# Editing an antibody against an immunity protein 35 domain

A helical phenylalanine, flanked by an isoleucine and a lysine, was the most distinctive residue of the site studied here. The target was an immunity protein 35 domain-containing protein from Kitasatospora, possibly just one domain of it, and the binder was an antibody Fv. All complexes were modeled and all outcomes predicted, not measured.

Target: MLSRSEAHDRAKEFLDQHYVNDPMTIVLQPELTAEHDWAWAVRFDSQEHLDTGDIFKAPFNRLLIVPKDGSPVHLAPTGFTMDQTAHYLGTGEHPGQQTEG

Starting binder: VH: EVQLQESGPSLVKPSQTLSLTCSVTGDSVSKKAWSWIRKFPGNKLEYMGYINSEGSAHYHPSLKSRISITRDTSKNQYYLQLNSVTTEDTATYYCARLDGEYWGQGTSVTVSS VL: DIVLTQSPATLSVTPGDSVSLSCRASQSISDFLHWYQQKSHESPRLLIKYAFLRLSGIPSRFSGSGSGTDFTLSINSVETEDFGMYFCQQMAKMQVTFGGGTKLEIK

A model of the two together, with the target as the first chain:
Amino acid sequence: MLSRSEAHDRAKEFLDQHYVNDPMTIVLQPELTAEHDWAWAVRFDSQEHLDTGDIFKAPFNRLLIVPKDGSPVHLAPTGFTMDQTAHYLGTGEHPGQQTEG
Amino acid sequence: EVQLQESGPSLVKPSQTLSLTCSVTGDSVSKKAWSWIRKFPGNKLEYMGYINSEGSAHYHPSLKSRISITRDTSKNQYYLQLNSVTTEDTATYYCARLDGEYWGQGTSVTVSS
Amino acid sequence: DIVLTQSPATLSVTPGDSVSLSCRASQSISDFLHWYQQKSHESPRLLIKYAFLRLSGIPSRFSGSGSGTDFTLSINSVETEDFGMYFCQQMAKMQVTFGGGTKLEIK
């Protein structure tokens, strides 16, 4: 199972490749990392947004999912609610559509 | 402590230009991005535009033909000009930091003959 | 323009009740949604940024949820100082827009 430190290393490797041709300066926010049962939730942003507060300089996605078992690092799905994201981080299961009550 | 304060006329005649100043203390106009927002009678908020840390201004398309947002970094101020006003421009005008954490107290502007 | 639809327009409650305020976006805005409170004769006050990040000094009874198009502001055990207008704002595009607001009032 990946440690917090190993999760940050994996996140940096992913982001370096994902943003290799993007002018944004991508930085981890390791103080915001959260541990979940099967994965680490790793936060990142652009230095340009952090320095100026200009949200139009931020990356659209700012959350990485780093599975503890070494499975591929991926960006958090953008359509999830906070509860769906927490469920996904807790179980590894994509939220199913429940019958609306 | 960051503080923003709007200043300018409370009454403007139709077809004239509305000019407002936002004075900023405790933060740097040159290093952040800054907005103008207005609230119409009936509690409807409209985002008018902003000026970024590089001095580039961006405007709501409905206002683009008659709005100007500028700054003077030596005075730590930024400005709103709205040309050719009508009674529909009667509102409370706010300056705010783009991130929404700091707002001025607002200034009431009436456009009337 | 991205349209933000807030519901209900008015919410009448007794202090101590728990409530949820809805904001729906006409297209995905990721988590670029902010919640403001505005009381009579005051400027808007930012409560929640990026859908769920509560600002320092905001009571823990306020929480935000949602991503994409559906967002909720929750207030657990409403207190008398909570009555007023609540607005959502999207900043996913440079054409920043506000919702029409929800008035939280005493029953």
């Amino acid at each position: 199972m990946l440690s917090r430190s190993e999760a940050h290393d994996r996140a940096k490797e992913f982001l370096d490749q994902h943003y290799v041709n993007d002018p944004m300066t991508i930085v981890l926010q390791p103080e915001l990392t959260a541990e979940h049962d099967w994965a680490w939730a790793v936060r990142f942003d652009s230095q340009e947004h952090l320095d100026t507060g200009d949200i139009f300089k931020a990356p659209f996605n700012r959350l990485l999912i780093v599975p503890k078992d070494g499975s591929p690092v991926h960006l958090a799905p953008t359509g999830f609610t906070m509860d769906q994201t927490a469920h996904y981080l807790g179980t590894g299961e994509h939220p199913g559509q429940q019958t609306e009550g | 402590e960051v503080q923003l304060q709007e200043s300018g006329p409370s009454l403007v005649k139709p077809s004239q230009t509305l000019s407002l100043t936002c004075s900023v203390t405790g933060d740097s106009v040159s290093k952040k991005a800054w907005s103008w927002i207005r609230k119409f009678p009936g509690n409807k908020l409209e985002y008018m535009g902003y000026i970024n840390s590089e001095g580039s201004a961006h405007y709501h398309p409905s206002l683009k033909s008659r709005i100007s947002i500028t700054r003077d970094t030596s005075k730590n101020q930024y400005y709103l000009q709205l040309n050719s006003v009508t009674t529909e421009d009667t509102a409370t005008y706010y300056c705010a930091r783009l991130d929404g954490e700091y707002w001025g107290q607002g200034t009431s502007v009436t456009v009337s003959s | 323009d991205i349209v933000l639809t807030q519901s209900p327009a008015t919410l009448s409650v007794t202090p101590g009740d728990s409530v949820s305020l809805s904001c729906r976006a006409s297209q995905s805005i990721s988590d670029f949604l902010h919640w403001y409170q505005q009381k009579s004769h005051e400027s808007p006050r930012l409560l929640i940024k990026y859908a769920f990040l509560r600002l320092s000094g905001i009571p823990s009874r306020f929480s935000g949820s949602g991503s994409g198009t559906d967002f909720t502001l929750s207030i657990n055990s409403v207190e008398t100082e909570d009555f007023g207008m609540y607005f959502c704002q999207q900043m996913a595009k440079m054409q920043v827009t506000f919702g029409g607001g929800t008035k939280l009032e005493i029953k």

Binder residues are marked HC (heavy chain) or LC (light chain), and unmarked residues, like that phenylalanine, F56, are the target's. Numbering is sequential along each chain. Each candidate was made from the baseline, the best design so far. The starting binder had no reliable pose, so its contacts were unknown.

## HC K to H at position 32 and S to A at 53; LC Y to G at 50

These edits fell in CDR-H1, H2 and L2, at residues with no known partners. On evaluation, the candidate was predicted to bind more weakly than the baseline. Its placement was also uncertain, leaving the loss unexplained.

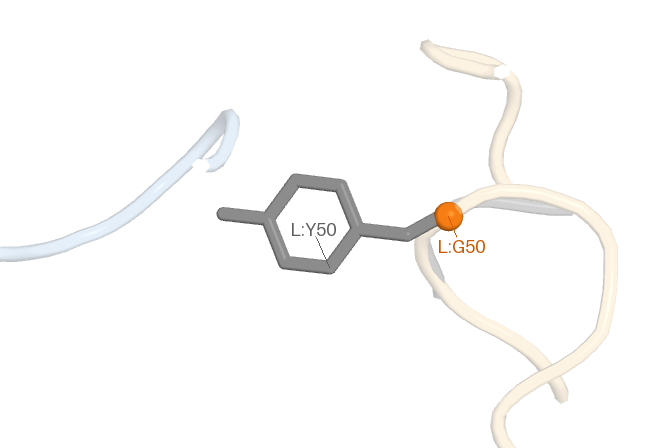
LC Y to G at position 50, old binder overlaid on the new pose, with the old side chain gray, the new orange, and no target residue (otherwise blue) near enough to draw. In every panel, a dashed line is a polar contact in that particular model; only those that persist from model to model count as bonds in the text.

## HC S to K at position 56; LC K to Y at 93

One lysine entered CDR-H2 and another left CDR-L3, again without known contacts. Our model estimated that binding hardly changed. No dependable pose emerged, and the baseline stayed.

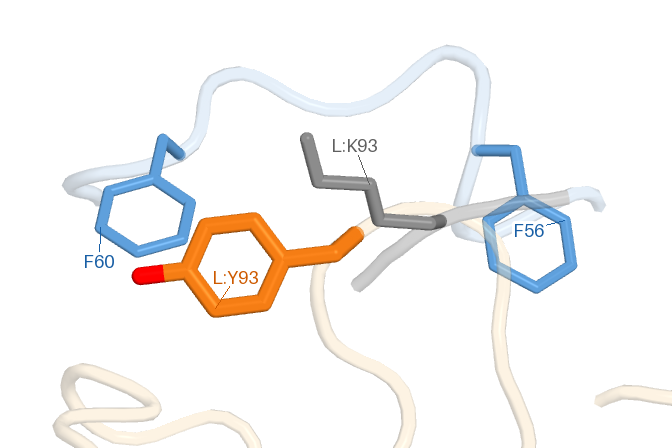
LC K to Y at position 93, with target F56 and F60.

## HC K to H at position 32 and S to Y at 53; LC F to D at 32

Alongside the CDR-H1 histidine, CDR-H2 received a ring and CDR-L1 traded one for an acid. Versus the baseline, this was probably the weaker binder. Neither could be placed well enough to say why.

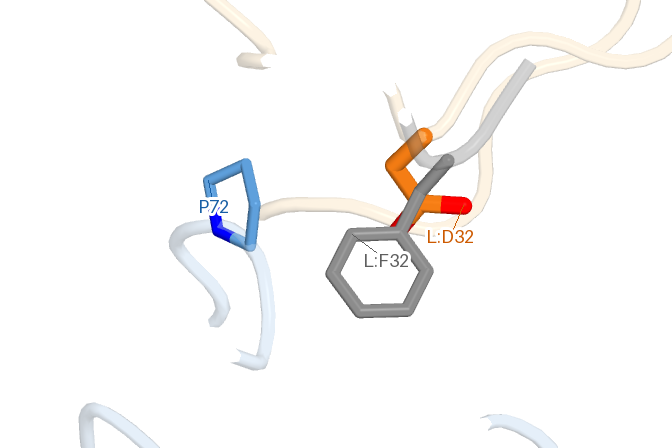
LC F to D at position 32, old binder overlaid on the new pose, with target P72.

## HC D to E at position 99; LC K to R at 93

Both edits, in CDR-H3 and L3, lengthened a side chain of unknown contacts while preserving its charge. The computed verdict was a gain, and both were carried forward.

A pose now emerged. HC E99 hydrogen-bonded to H49 and the backbone of I55 and rested against G53 and I55, while LC R93 lay against F60. Glutamate's extra carbon may have supplied the necessary reach, and arginine's flat end suits aromatic rings, but neither edit was tested alone.

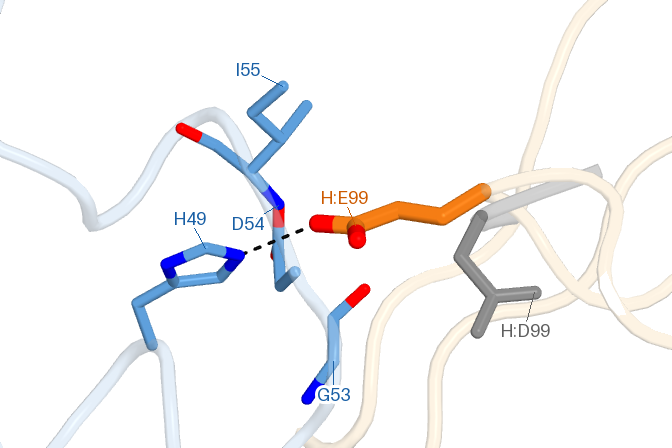
HC D to E at position 99, with target H49, G53, D54 and I55.

## LC S to D at position 28

This CDR-L1 serine only grazed the loop residues F60, T78 and G79. The candidate's predicted binding outperformed the baseline, which it replaced.

LC D28 pressed against F60 and T78 and hydrogen-bonded to T78, and LC G68 gained a backbone-to-backbone hydrogen bond with T78. The carboxylate, a good acceptor, probably helped secure this loop.

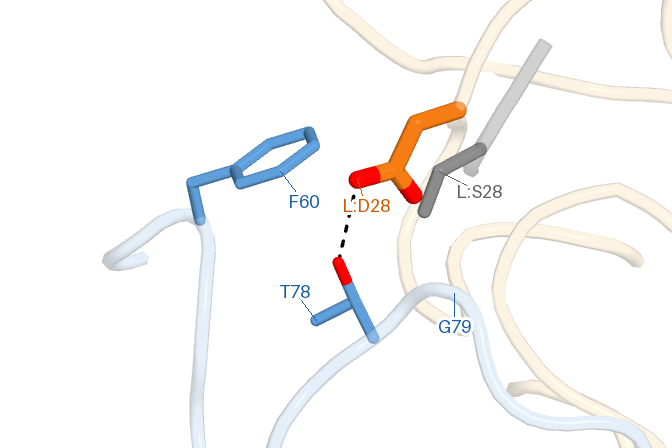
LC S to D at position 28, with target F60, T78 and G79.

## HC E to Y at position 99; LC S to T at 30

HC E99 had bonded to H49 and the I55 backbone, while LC S30, in CDR-L1, touched F60 and bonded to its backbone. This binder was predicted to bind far more weakly. Its pose became unreliable. Either larger side chain could have disrupted closely fitted hydrogen bonds.

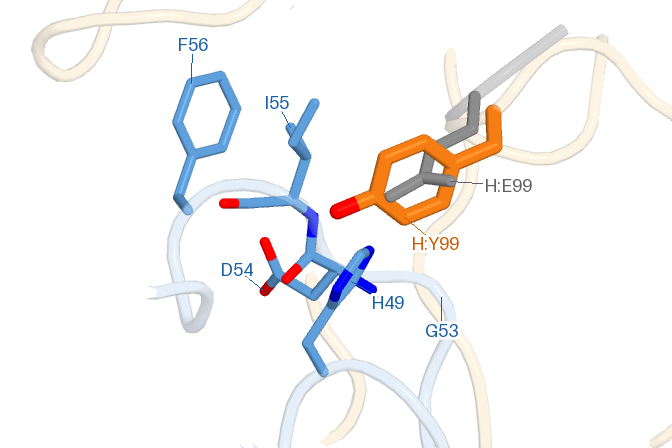
HC E to Y at position 99, overlaid on the earlier pose, with target H49, G53 and I55.

## LC F to Q at position 32, Y to E at 50 and A to P at 92

LC F32 had contacted I55, F60 and R62. LC Y50 bonded to H49 and touched I55 and R62, and LC A92 brushed F60. Our model estimated that the edits diminished binding.

LC Q32 hydrogen-bonded to R62 and the F60 backbone, LC E50 formed salt bridges with R43 and R62, and LC P92 met F60. However, both aromatic contacts with I55 vanished, as did the LC S30 bond to F60 and the LC D31 bridge to R62. The new polar contacts apparently displaced existing ones while sacrificing nonpolar cover.

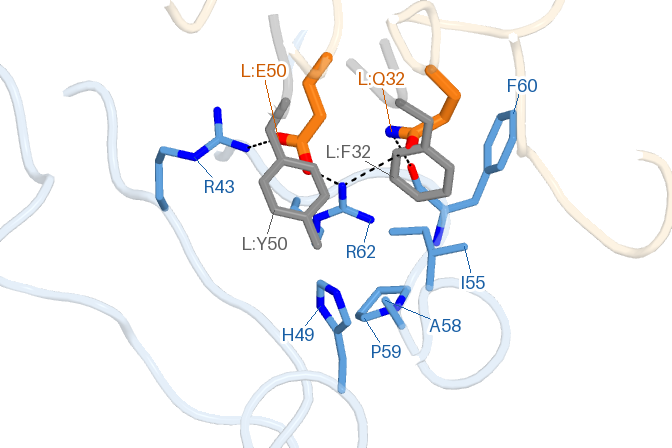
LC F to Q at position 32 and Y to E at 50, with target R43, H49, I55, F60 and R62.

## HC L to M at position 98 and E to N at 99; LC I to V at 29

In CDR-H3, HC L98 had rested on D54 and F56 and HC E99 held H49 and I55. LC I29 skimmed F60. Against the baseline, this candidate was expected to be weaker.

HC M98 and LC V29 kept their predecessors' contacts, but HC N99 scarcely reached G53, and HC K32 lost its bond to the D51 backbone. The shorter, neutral asparagine was the likeliest cause, though it was not isolated.

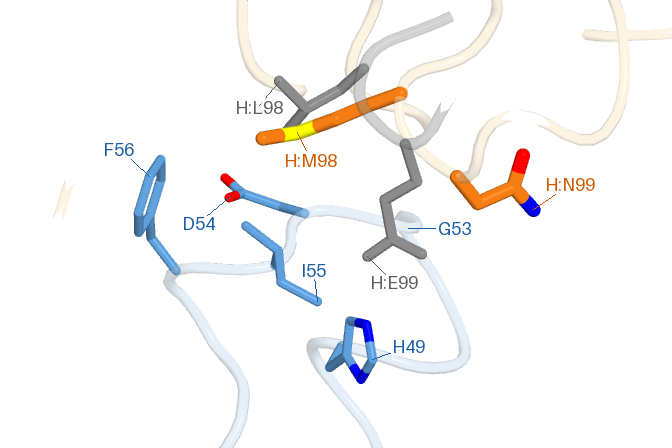
HC L to M at position 98 and E to N at 99, with target H49, G53, D54, I55 and F56.

## HC Y to R at position 50 and S to D at 53; LC F to L at 32

In CDR-H2, HC Y50 had touched F56 and HC S53 touched T52. LC F32 lay against I55, F60 and R62. The predicted verdict was a gain, making this the baseline.

HC D53 added a salt bridge to K57, despite the like-charged D54 nearby. HC R50 retained F56, LC L32 retained I55 and F60, and LC M91 gained F56, although HC E99 stopped packing against I55. The bridge plausibly helped, but the credit belonged to the set.

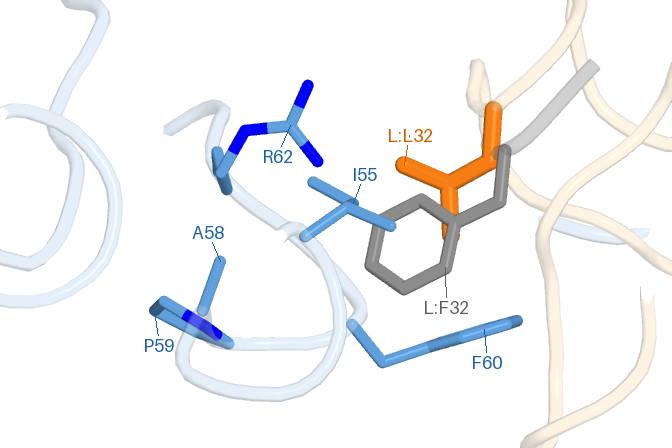
LC F to L at position 32, with target I55, F60 and R62.

## HC L to N at position 98; LC M to F at 91 and Q to T at 95

HC L98 had covered D54 and F56. In CDR-L3, LC M91 covered I55 and F56, and LC Q95 grazed F56. The candidate's modeled binding underperformed the baseline.

HC N98 bonded to the T52 and G53 backbones, but both it and LC F91 left F56, and HC E99 lost H49. New contacts from HC R50 to D54 and HC H58 to F56 seemingly could not compensate.

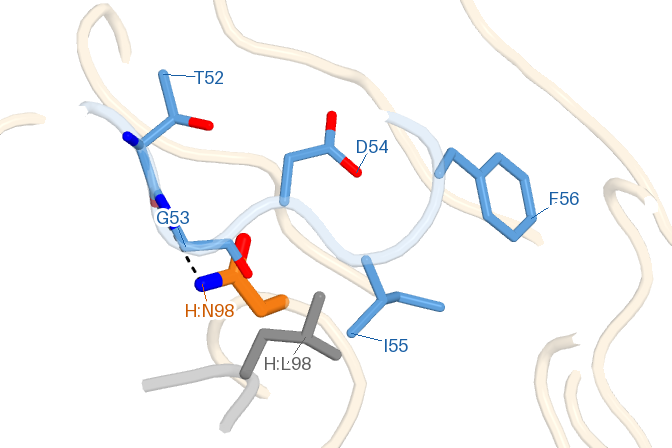
HC L to N at position 98, with target T52, G53, D54 and F56.

## LC I to V at position 29 and Q to T at 95

These residues had made only glancing contact with F60 and F56, respectively. The candidate was predicted to bind about as strongly as the baseline and was not kept. LC V29 still skimmed F60 and LC T95 had no stable partner, suggesting that both positions were peripheral.

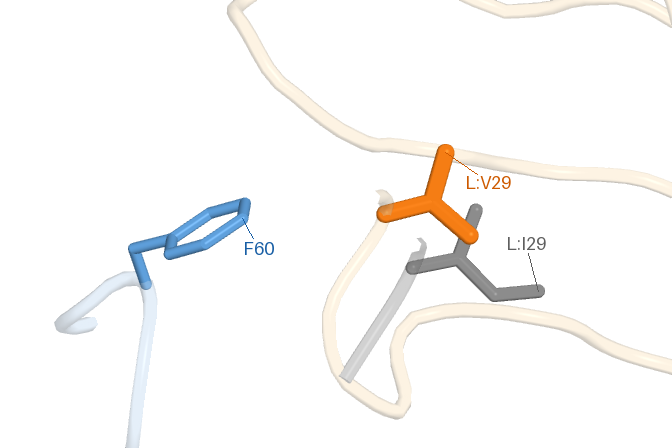
LC I to V at position 29, with target F60.

## HC L to N at position 98; LC M to F at 91 and A to S at 92

HC L98 and LC M91 had shared F56, while LC A92 just reached F60. Our model estimated reduced binding. LC S92 sat closer to F60, but HC N98 and LC F91 again missed F56, a plausible cost, and LC L32 lost I55.

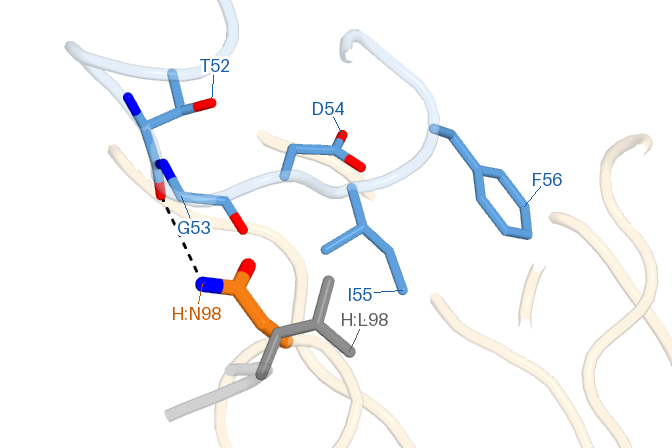
HC L to N at position 98, with target T52 through F56.

## HC K to I at position 31 and D to E at 53; LC A to L at 92

HC K31, in CDR-H1, had brushed D51 and T52, HC D53 bridged to K57, and LC A92 grazed F60. Versus the baseline, this was predicted to be a much weaker binder. It could not be placed reliably, so contacts offered no explanation.

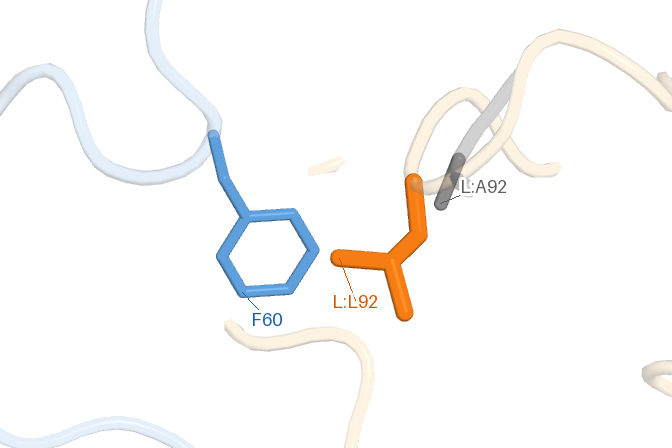
LC A to L at position 92, overlaid on the earlier pose, with target F60.

## HC L to N at position 98; LC M to F at 91

These two partners of F56 now changed without a third edit. The computed verdict was a loss.

HC N98 turned to G53, LC F91 kept only I55, and HC E99 lost both hydrogen bonds. The pair thus sufficed to do harm, perhaps because flexible nonpolar chains fitted F56 better, though the two edits were never separated.

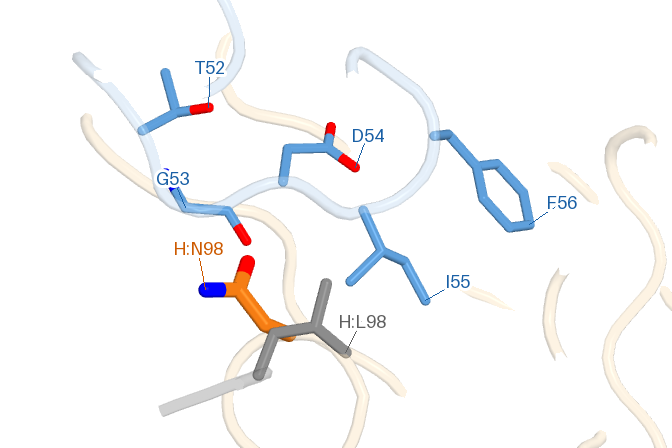
HC L to N at position 98, with target G53, D54, I55 and F56.

## LC Y to R at position 50

This CDR-L2 tyrosine had hydrogen-bonded to H49 and leaned on H49 and I55. The candidate's predicted binding paralleled the baseline, which stayed.

LC R50 lost those contacts and approached the like-charged R62, while HC E99 exchanged its I55 backbone bond for packing. The contacts did not explain this tolerance.

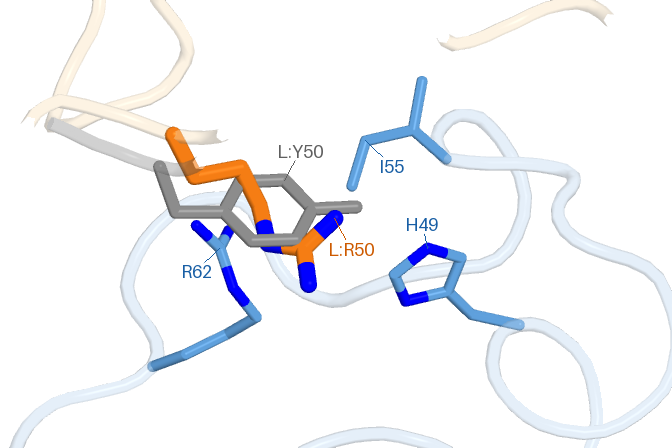
LC Y to R at position 50, with target H49, I55 and R62.

## LC D to Y at position 31

This CDR-L1 aspartate had formed salt bridges with R43, on a strand, and R62, in a loop. The candidate was predicted to bind more weakly.

LC Y31 made only faint contacts with N61, L63 and A76 through T78, and LC D28 stopped packing against T78. A neutral ring probably could not replace an acid paired with two arginines.

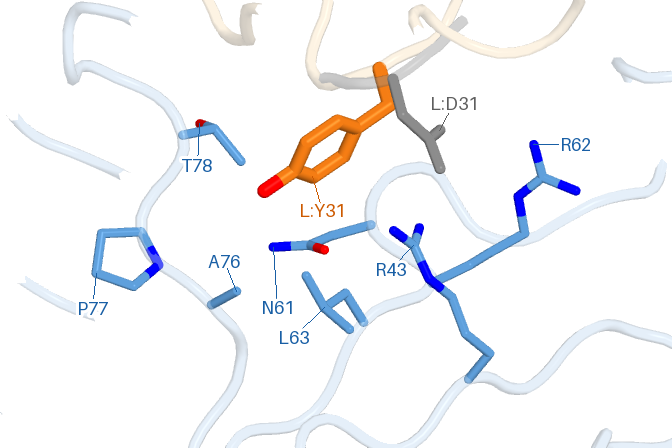
LC D to Y at position 31, with target R43, N61, R62 and T78.

## HC E to N at position 99; LC L to F at 32

HC E99 had bonded to H49 and the I55 backbone, and LC L32 touched I55 and F60. Our model estimated that the edits greatly diminished binding.

The restored LC F32 kept the same partners. HC N99 touched I55 and bonded to the G53 backbone, but made neither original bond, again suggesting that glutamate's reach and charge mattered.

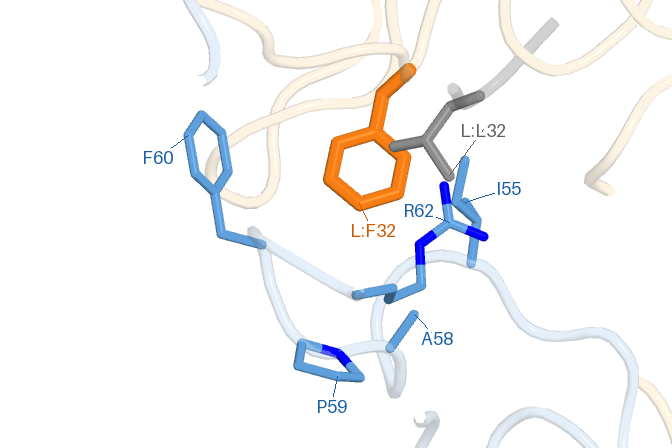
LC L to F at position 32, with target I55, F60 and R62.

## HC A to R at position 33

This CDR-H1 alanine had nestled against D54, its backbone hydrogen-bonded to that of T52. Versus the baseline, the candidate was expected to be far weaker. No trustworthy pose remained. Arginine was probably too bulky for a spot where the backbones met.

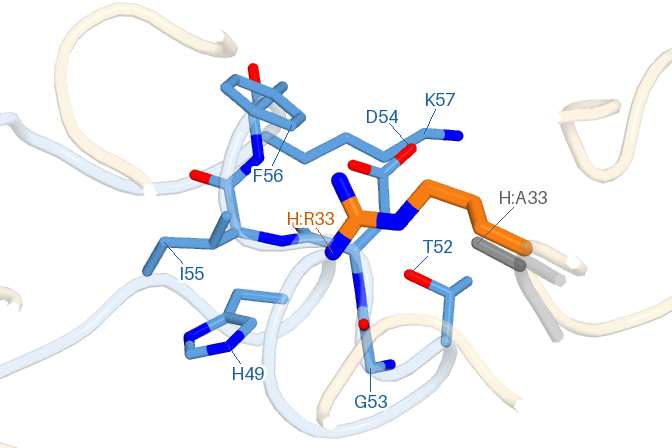
HC A to R at position 33, overlaid on the earlier pose, with target T52, D54 and K57.

## The final design and what the target wants

The best design carried HC R50, D53 and E99 with LC D28, L32 and R93. It was predicted to bind far better than the start, with moderate confidence in its modeled interface.

Final binder: VH: EVQLQESGPSLVKPSQTLSLTCSVTGDSVSKKAWSWIRKFPGNKLEYMGRINDEGSAHYHPSLKSRISITRDTSKNQYYLQLNSVTTEDTATYYCARLEGEYWGQGTSVTVSS VL: DIVLTQSPATLSVTPGDSVSLSCRASQDISDLLHWYQQKSHESPRLLIKYAFLRLSGIPSRFSGSGSGTDFTLSINSVETEDFGMYFCQQMARMQVTFGGGTKLEIK

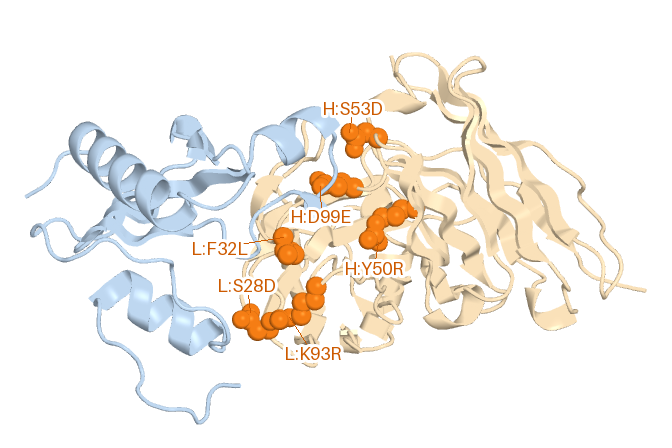
The final complex, target pale blue and binder pale orange, with side chains changed from the start as orange spheres.

The predictions favored nonpolar cover over I55, F56 and F60, supplied by HC L98, LC L32 and LC M91, with HC R50 and LC R93 also lying against the rings. Around that patch they favored acids: HC E99 reaching H49 and the I55 backbone, LC D28 bonding to T78, LC D31 pairing with R43 and R62, and HC D53 facing K57. Of these, only LC D28 and LC D31 were supported by single edits. Small residues, HC A33 and LC S30, appeared to suit close approaches to the target's backbone.

The predictions argued against arginine at HC position 33, removing the acid at LC position 31 or HC position 99, and trading established nonpolar packing for extra polar contacts.